A tyrosine on one of the target's helices marks a site that also takes in several leucines, an arginine and a short stretch of strand. The target is an HTH LytTR-type domain-containing protein from Flavobacteriaceae, possibly just one domain of it, and the binder is a nanobody. Every structure and binding effect here is a model's prediction, and none is an experimental finding.

Target: MTISGKNKSETLKIFESDFVFAKAQQNYVDVYYKTEIGIEQKTFRNTLSNIMKQLPKAWQVHRSYLVNLDYLTSLEGNARKRFMRISETEETIPISQVYYEALHKRLSN

Starting nanobody: QVQLQESGGGLVQAGGSLRLSCTTSGLIDGILQVSWFRQAPGEEREFVGAINLVRGTTDYADSVKGRFTISRDNAKNTFYLQMNSLKTEDTAVYYCAAAHSVNVRGVEEFDYWGQGTQVTVSS

Backbone model:
Amino acid sequence: MTISGKNKSETLKIFESDFVFAKAQQNYVDVYYKTEIGIEQKTFRNTLSNIMKQLPKAWQVHRSYLVNLDYLTSLEGNARKRFMRISETEETIPISQVYYEALHKRLSN
Amino acid sequence: QVQLQESGGGLVQAGGSLRLSCTTSGLIDGILQVSWFRQAPGEEREFVGAINLVRGTTDYADSVKGRFTISRDNAKNTFYLQMNSLKTEDTAVYYCAAAHSVNVRGVEEFDYWGQGTQVTVSS
């Protein structure tokens, strides 16, 4: 699959299974993906919503975060403050209550 | 608080089959893996198999692979361990356990445990 920013020279071509997570920062989205040498990151000038449309495996868990649930390793915290850990990185990803309800429903079915 | 209860244990002849059930009660909030463990007298509790609730995949200890199958009843939050071609060395107390993590096999990784059900395989 191909991921693009607003600038057509900003492109990334990866397999769907190589997508790990994405993080929005202001007008940019950092996309994290697997390679043979580990986890790499590419920054795109775009919105999280537009990036999500290009990522078939993306699951939104926070206004600023998309994750590939195939990499989910743990859910932690409590009803007031939840986060997840994913494989391939030590970064913890916050889960807002709005997105947790959909995630919980998926895991219960 | 998640509560787990095993059932279906008993006495069976070698070569026979049993199906164990693990019934969950209370809210299963954030559970990602359900696993079966067993403990023979004088031995440590050992991993038998697991079901990943995110991906739906299963994993088994080498000693039971091909003979044991884990499945889930989506309607009732019940998990099954189907044990076929039973051997006398399968005699143990069987536990179900639940974790907030996936791809874990260590006893210390599991926060919730059932009381256990005895399986006795006679020759």
């Amino acid at each position: 699959m191909t991921i693009s920013g607003k600038n057509k020279s900003e492109t990334l071509k990866i397999f769907e299974s190589d997508f790990v997570f994405a993080k929005a920062q202001q007008n940019y989205v950092d996309v994290y993906y697997k390679t043979e040498i580990g986890i790499e990151q590419k920054t795109f000038r775009n919105t999280l919503s537009n990036i999500m449309k290009q990522l078939p495996k993306a699951w939104q868990v926070h206004r600023s975060y998309l994750v590939n649930l195939d990499y989910l390793t743990s859910l932690e915290g409590n009803a007031r403050k939840r986060f997840m850990r994913i494989s391939e990185t030590e970064e913890t990803i916050p889960i807002s209550q709005v997105y947790y309800e959909a995630l919980h429903k998926r895991l219960s079915n | 608080q998640v509560q787990l209860q095993e059932s279906g244990g008993g006495l069976v002849q070698a070569g026979g089959s049993l199906r164990l059930s693990c019934t969950t009660s209370g809210l299963i909030d954030g559970i990602l893996q359900v696993s079966w463990f067993r403990q023979a007298p004088g031995e440590e509790r050992e991993f038998v198999g697991a079901i990943n609730l995110v991906r739906g995949t299963t994993d088994y200890a080498d000693s039971v692979k091909g003979r044991f199958t884990i499945s889930r009843d989506n309607a009732k939050n019940t998990f099954y361990l189907q044990m076929n071609s039973l051997k006398t060395e399968d005699t143990a107390v069987y536990y179900c356990a639940a974790a907030h993590s996936v791809n874990v096999r260590g006893v210390e990784e599991f926060d919730y445990w059932g009381q256990g059900t005895q399986v006795t395989v006679s020759s």

Numbering runs sequentially along each chain, with no antibody scheme. In the starting model, the binder's CDR1 lies against the target's Y100, R82 and a leucine-rich patch. CDR2 places V54 among the target's L69, L72 and L107, while CDR3 forms backbone hydrogen bonds with the target's strand at T73 and L75. Every edit is to the nanobody, and each mutant is built from and compared with the current lead, initially the starting design.

Q: In CDR1, G30 hydrogen-bonds through its backbone to the target's Y100. What does G30R do?

A: Predicted affinity decreases sharply, and the edit is dropped. The mutant cannot be placed reliably on the target, so its contacts are unknown. Glycine fits tight spaces and unusual backbone angles. Arginine probably crowds the loop here, and it may also be repelled by the target's nearby R82.

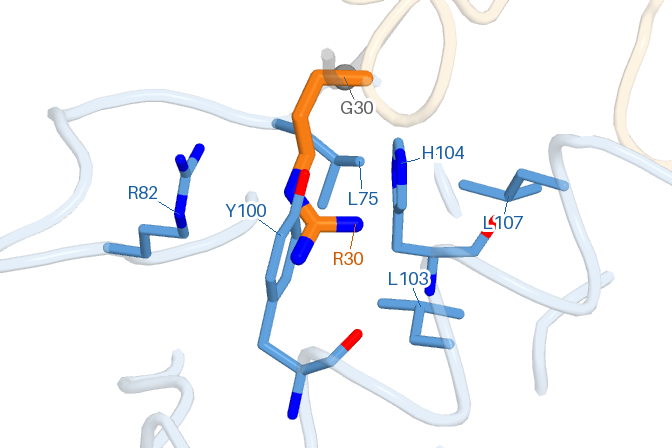
G30R is overlaid on the earlier pose near the target's L75, R82 and Y100, with the old side chain in gray, the new one in orange and target residues in blue. Here and below, any dashes link polar atoms that lie close in one sampled model; the description keeps to bonds found in a majority of the models.

Q: L53 of CDR2 only grazes the target's L107. How does L53D fare?

A: This mutant is expected to be a much weaker binder, so leucine stays. No dependable binding geometry emerges. Even a light contact can sit in a nonpolar environment, where aspartate would give up water without finding a charged partner.

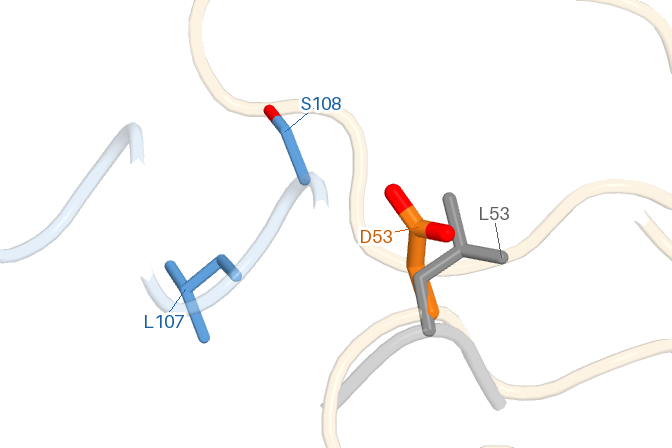
L53D is shown beside the target's L107 and S108.

Q: What follows from I28H with L32T? In CDR1, I28 brushes the target's H104, and L32 rests against the target's L72, S74, L75 and L107.

A: Predicted affinity falls steeply, and neither edit is kept. The model finds no convincing complex. Threonine is smaller and more polar than leucine and may cover the leucine patch poorly, although histidine could also be responsible.

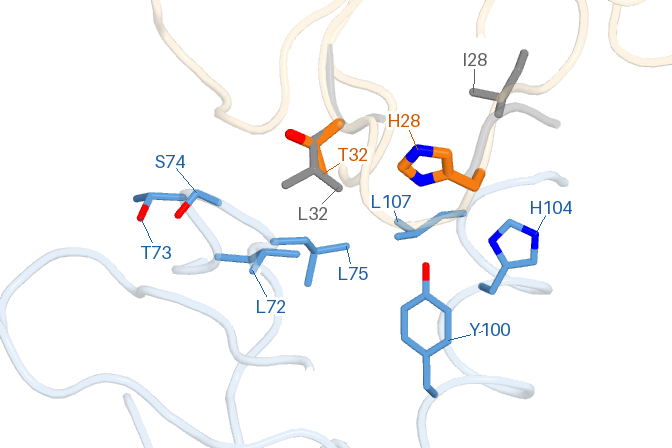
L32T and I28H are overlaid on the earlier pose, with the target's L72, L75, H104 and L107.

Q: Suppose L32, on that same patch, is edited to L32I, alongside N103D at a CDR3 position with no steady target contact. What happens?

A: Predicted affinity increases, and this mutant becomes the current lead with both edits. I32 still meets the target's L72, S74 and L75 but no longer L107, while D103 makes no lasting contact. Isoleucine preserves the nonpolar character, and its branching may steady the loop. The contacts do not explain the gain, however, and neither edit can be credited alone.

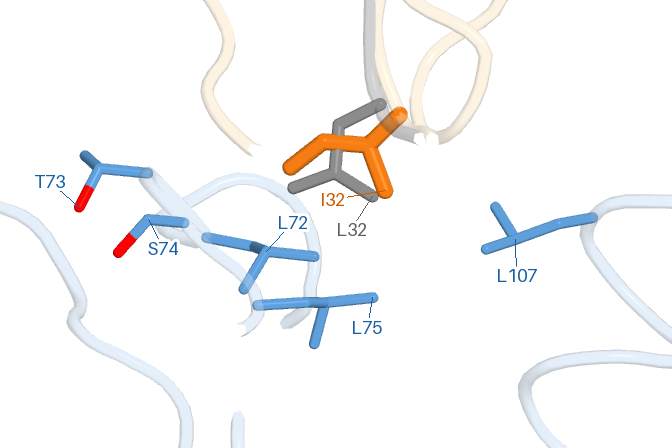
L32I is shown against the target's L72, S74, L75 and L107.

Q: In the current lead, the backbone of I28 hydrogen-bonds to the target's H104. Its neighbor D29 forms a salt bridge with the target's R82, and both leans on and hydrogen-bonds to Y100. What is the effect of I28R with D29E?

A: The mutant is expected to be a stronger binder and takes over as the current lead, carrying both edits forward. R28 forms a salt bridge with the target's E101, lies against H104 and makes a backbone hydrogen bond to Y100. E29 keeps only faint contact with R82 and Y100. Elsewhere, the binder's H100 gains a hydrogen bond to the backbone of the target's L75, and the binder's R55 eases away from the target's D70. Arginine plausibly suits this helix because its long stem can rest on histidine while its charged tip reaches glutamate, though the two edits are not separated here.

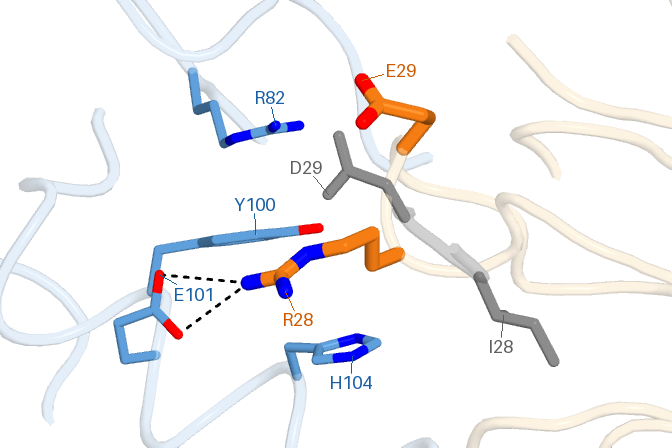
I28R and D29E are shown with the target's R82, Y100, E101 and H104.

Q: R28 now engages the target's Y100, E101 and H104, while S101 of CDR3 just skims the target's T73 and S74. How does R28L with S101I compare?

A: A large decrease in predicted affinity leaves the current lead in place. The mutant's position on the target is unresolved. Leucine cannot form the salt bridge, and a branched isoleucine might disturb the neighboring backbone bonds of CDR3. Either or both could matter.

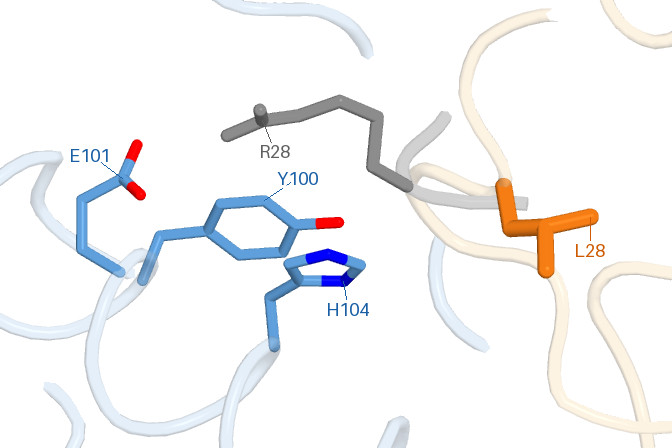
R28L is overlaid on the earlier pose beside the target's Y100, E101 and H104.

Q: E29 lies lightly against the target's R82 and Y100, as the binder's S101 does against T73 and S74. What comes of E29W with S101L?

A: The pair is expected to give a far weaker binder and is set aside. No trustworthy pose is found. Tryptophan removes a negative charge near the target's R82 and adds a large ring, which may not fit, but the leucine's share is unknown.

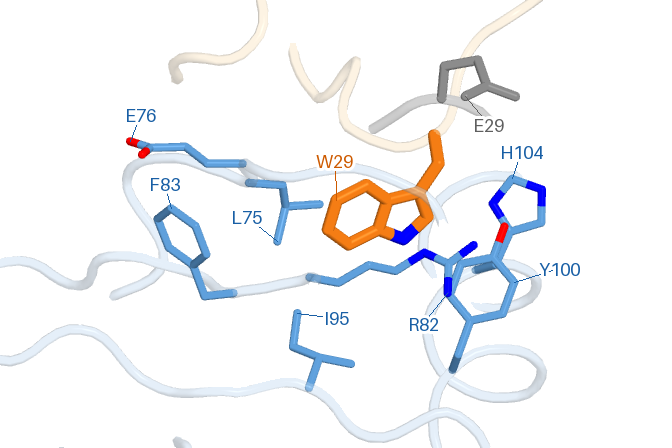
E29W is shown near the target's L75, R82, Y100 and H104.

Q: R28 reaches the target's E101 and H104 with its side chain and Y100 with its backbone. What does R28G do on its own?

A: Predicted affinity decreases, and arginine is retained. G28 keeps the backbone bond to Y100, but the salt bridge and the contact with H104 vanish. The binder's H100 also loses its added bond to the target's L75. This single edit suggests that the arginine side chain contributes, although the complex can still be modelled without it. Glycine's flexibility may add to the cost.

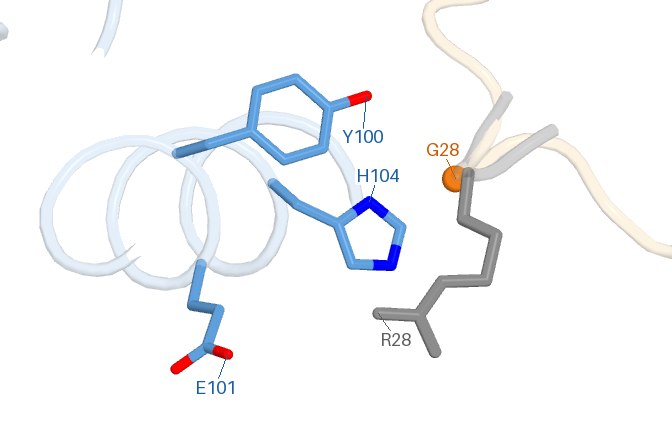
R28G is shown with the target's Y100, E101 and H104.

Q: Consider R28S with I32D. R28 holds its contacts on the target's helix, and I32 now sits against the target's S74 and L75. Where does this mutant land?

A: It is expected to be a much weaker binder, and both edits are discarded. Its contacts cannot be read with any confidence. Serine cannot form the salt bridge, but since glycine at 28 costs less than this pair, placing a charged aspartate on the leucine patch is a likely further penalty.

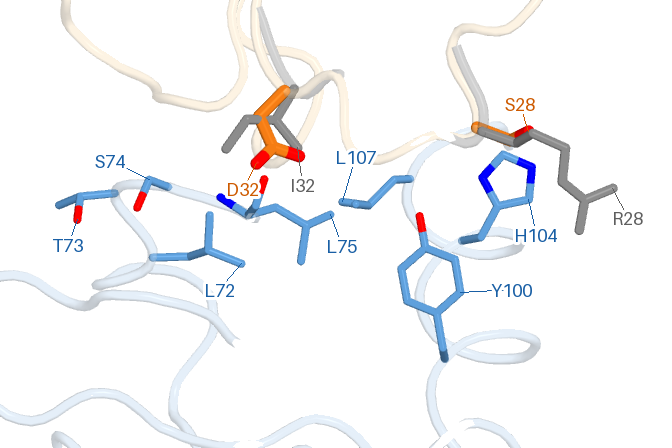
I32D and R28S are overlaid on the earlier pose, with the target's S74, L75, Y100 and H104.

Q: The binder's H100 bonds to the backbone of the target's L75 through both its own backbone and its side chain, while L53 sits at the edge of the target's L107. What about L53W with H100M?

A: Predicted affinity drops heavily, so the current lead stands. The model does not settle on a complex. Methionine cannot reproduce the hydrogen bond of histidine's ring, and tryptophan may be too large for position 53. The two effects cannot be told apart.

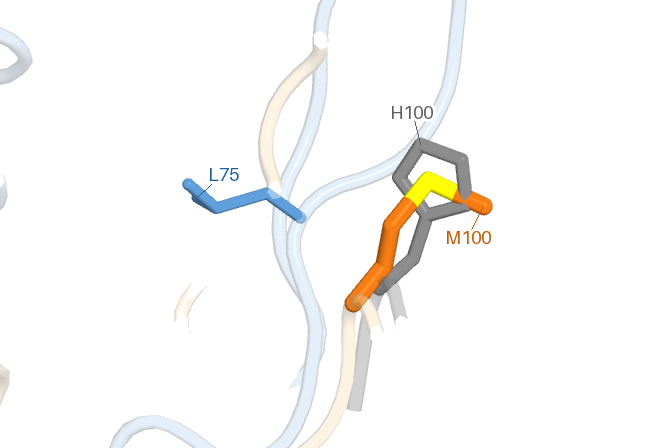
H100M is shown next to the target's L75.

Q: In CDR3, H100 pairs with the backbone of the target's L75, and V102 pairs with that of T73 while also resting on that residue. How does H100I with V102N turn out?

A: A far weaker binder is expected, and the edits go no further. No reliable pose results. Backbone bonds can in principle survive an edit, but side chains help hold them in line. Isoleucine lacks histidine's polar ring and asparagine favors strands less than valine does, so either might loosen the pairing.

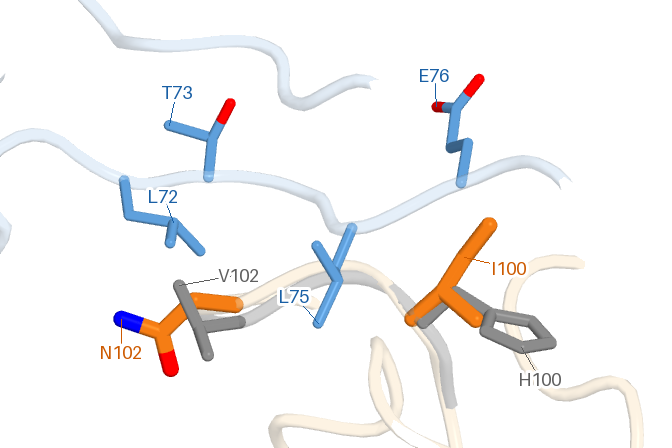
H100I and V102N are overlaid on the earlier pose along the target's L72, T73, L75 and E76.

Q: The binder's I32 covers the target's S74 and L75, and its H100 hydrogen-bonds to the same L75. What is the result of I32S with H100T?

A: Here predicted affinity decreases by a wide margin, and neither edit is adopted. The binding geometry is left uncertain. Both new side chains are short and polar, so serine may leave the patch uncovered and threonine may not reach the target's backbone.

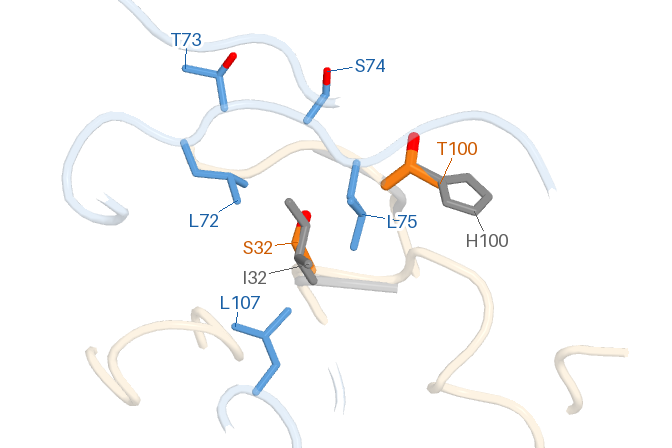
I32S and H100T are overlaid on the earlier pose near the target's T73, S74 and L75.

Q: The binder's S101 has only a glancing contact with the target's T73 and S74. What does S101H do?

A: Predicted affinity is essentially unchanged, and the current lead keeps its serine. H101 settles against the target's S74, so there seems to be room for a larger polar residue. The closer contact brings no evident benefit, perhaps because it lies at the exposed rim of the interface.

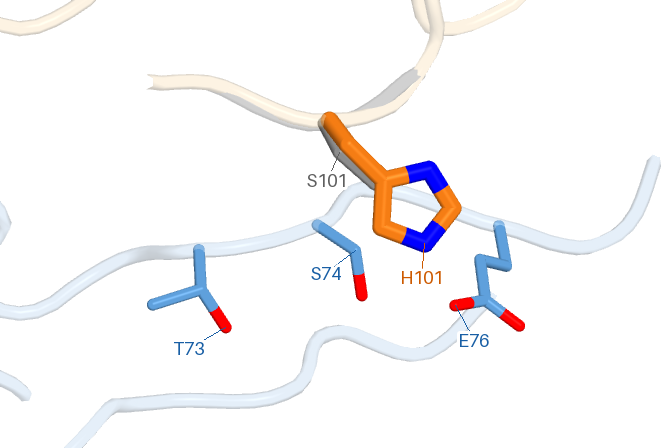
S101H is shown with the target's T73, S74 and E76.

Q: I32 lies against the target's S74 and L75. How does I32W alone compare?

A: The mutant is expected to be a much weaker binder, and isoleucine remains. The model cannot seat it with confidence. With only one edit, the loss belongs to position 32. Being hydrophobic is evidently not enough, and tryptophan is probably too bulky for a space that accepts leucine and isoleucine.

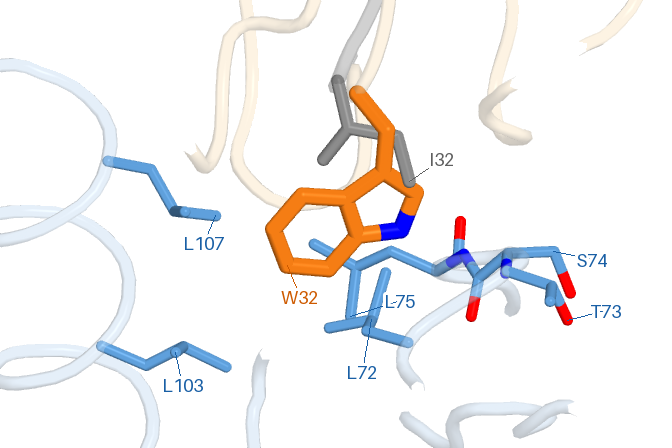
I32W is overlaid on the earlier pose among the target's L72, L75, L103 and L107.

Q: R28 bridges to the target's E101 and touches Y100 and H104, while G30 sits just within reach of the target's L75, R82 and Y100. What happens with R28K and G30N?

A: There is a steep decrease in predicted affinity, and the pair is rejected. No credible complex is obtained. Lysine keeps the positive charge, so suspicion falls more on the lost glycine, in line with G30R. Lysine does lack arginine's flat tip, however, and may contribute.

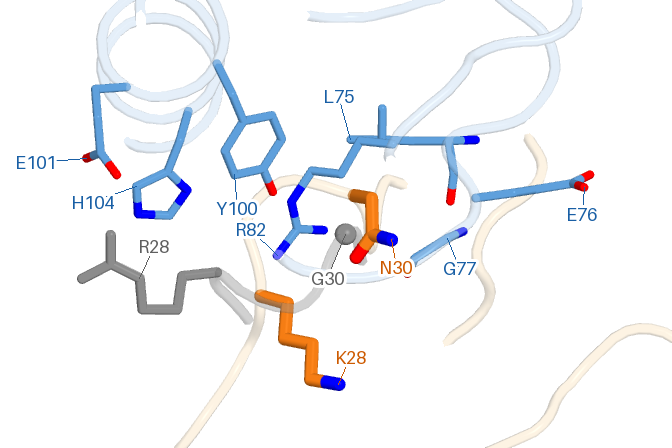
G30N and R28K are overlaid on the earlier pose, with the target's R82, Y100, E101 and H104.

Q: L27 of CDR1 makes only marginal contact with the target's H104. What is the effect of L27M?

A: This mutant is expected to be a stronger binder, and it becomes the current lead. M27 is just as marginal against H104, so the contacts do not account for the gain. The flexible, unbranched methionine might help CDR1 settle, but that is conjecture.

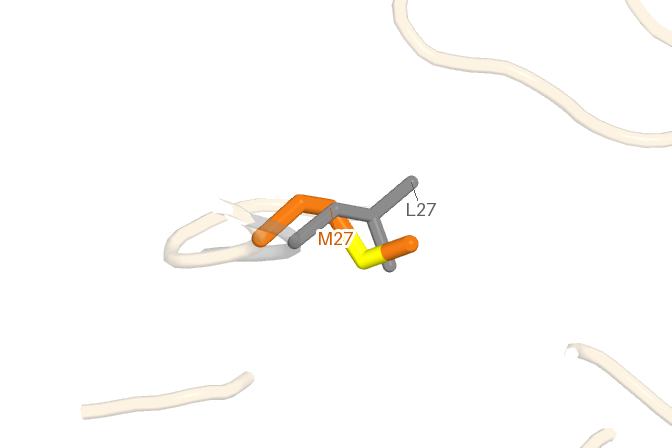
L27M is shown with no target residue close enough to be drawn.

Q: With R28 still on the target's Y100, E101 and H104, and I32 on the target's S74 and L75, what do R28L and I32R do together?

A: Predicted affinity decreases greatly, and the current lead is unaltered. The mutant has no well-defined pose. Arginine at 32 is unlikely to stand in for arginine at 28, since the pair takes a positive charge away from the target's E101 and puts one among leucines.

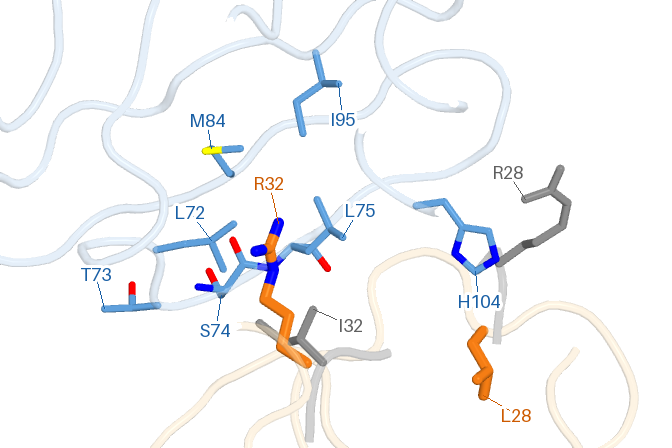
R28L and I32R are overlaid on the earlier pose near the target's L72, S74, L75 and H104.

Q: Take I32Y with R55K. I32 contacts the target's S74 and L75, and R55 of CDR2 is in slight contact with the target's D70. How does this mutant fare?

A: It is expected to be a far weaker binder and is not carried forward. Its placement is too uncertain to interpret. R55K keeps the charge at a peripheral contact, so crowding by tyrosine is the likelier cause, as with tryptophan, although it is not isolated.

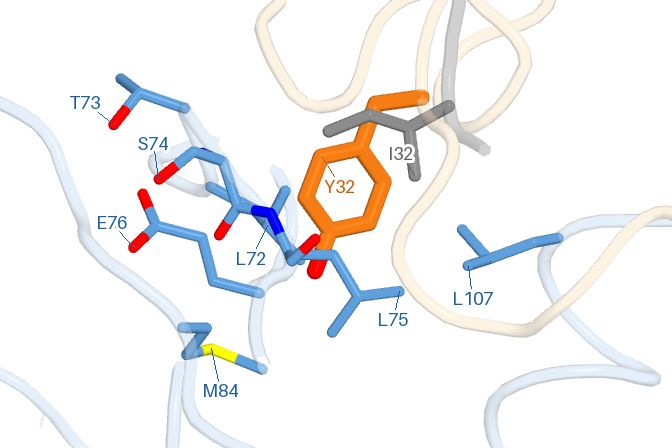
I32Y is overlaid on the earlier pose with the target's L72, S74, L75 and L107.

Q: F110 of CDR3 has no consistent contact with the target. What does F110Y do?

A: Predicted affinity stays about level, and phenylalanine is kept. Y110 makes no steady contact either, which probably explains why the added hydroxyl matters little. The binder's framework residue R72 stops resting against the target's S108, at no apparent cost.

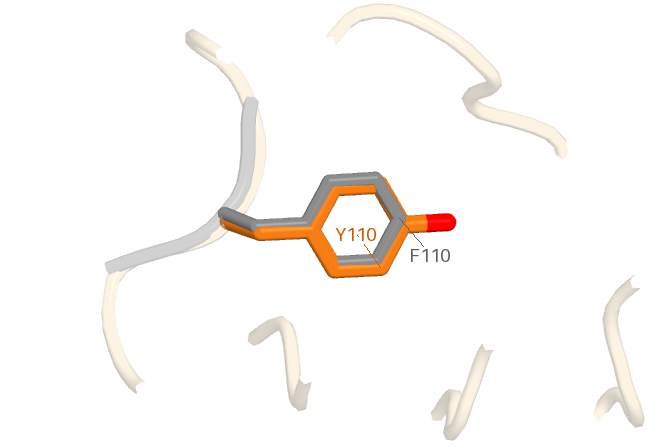
F110Y is shown with no target residue near enough to appear.

The best design overall is the lead that emerges from L27M, carrying L27M, I28R, D29E, L32I and N103D. It is expected to be a much stronger binder than the starting nanobody, although its modelled interface is only moderately confident.

Final nanobody: QVQLQESGGGLVQAGGSLRLSCTTSGMREGIIQVSWFRQAPGEEREFVGAINLVRGTTDYADSVKGRFTISRDNAKNTFYLQMNSLKTEDTAVYYCAAAHSVDVRGVEEFDYWGQGTQVTVSS

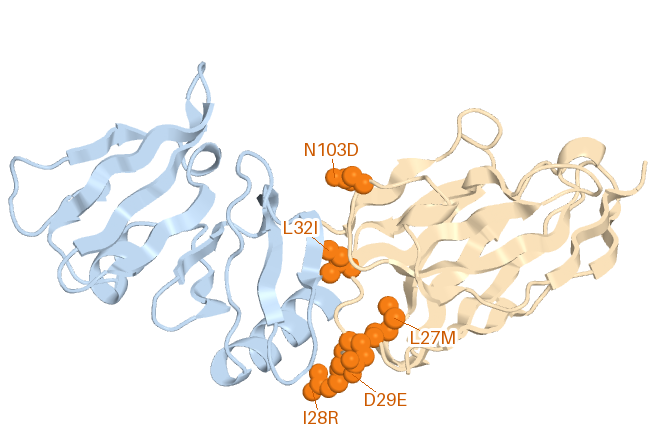
The whole final complex is shown with the target in pale blue, the binder in pale orange and the side chains that differ from the start as orange spheres.

Against this target, the predictions favor a CDR1 with arginine at 28, pairing with the target's E101 and lying along H104, and glycine at 30, whose backbone bonds to the target's Y100. Position 32 appears to need a medium-sized aliphatic side chain, such as isoleucine or leucine, over the target's S74 and L75. Methionine at 27 is also favored, for reasons the contacts do not reveal.

In CDR3, the models support keeping H100 and V102 paired with the backbone of the target's L75 and T73, though these positions are only edited in pairs. In CDR2, the small nonpolar V54, never varied, sits among the target's L69, L72 and L107 and makes a backbone bond to R106. The binder's framework residues R72 and N74 add hydrogen bonds to the backbone of the target's L107 and S108.

The clearest things to avoid are arginine at 30, tryptophan at 32, aspartate at 53 and loss of the side chain at 28, each of which lowers predicted affinity on its own. Paired edits also argue, less directly, against polar or charged residues at 32 and against replacing the binder's H100.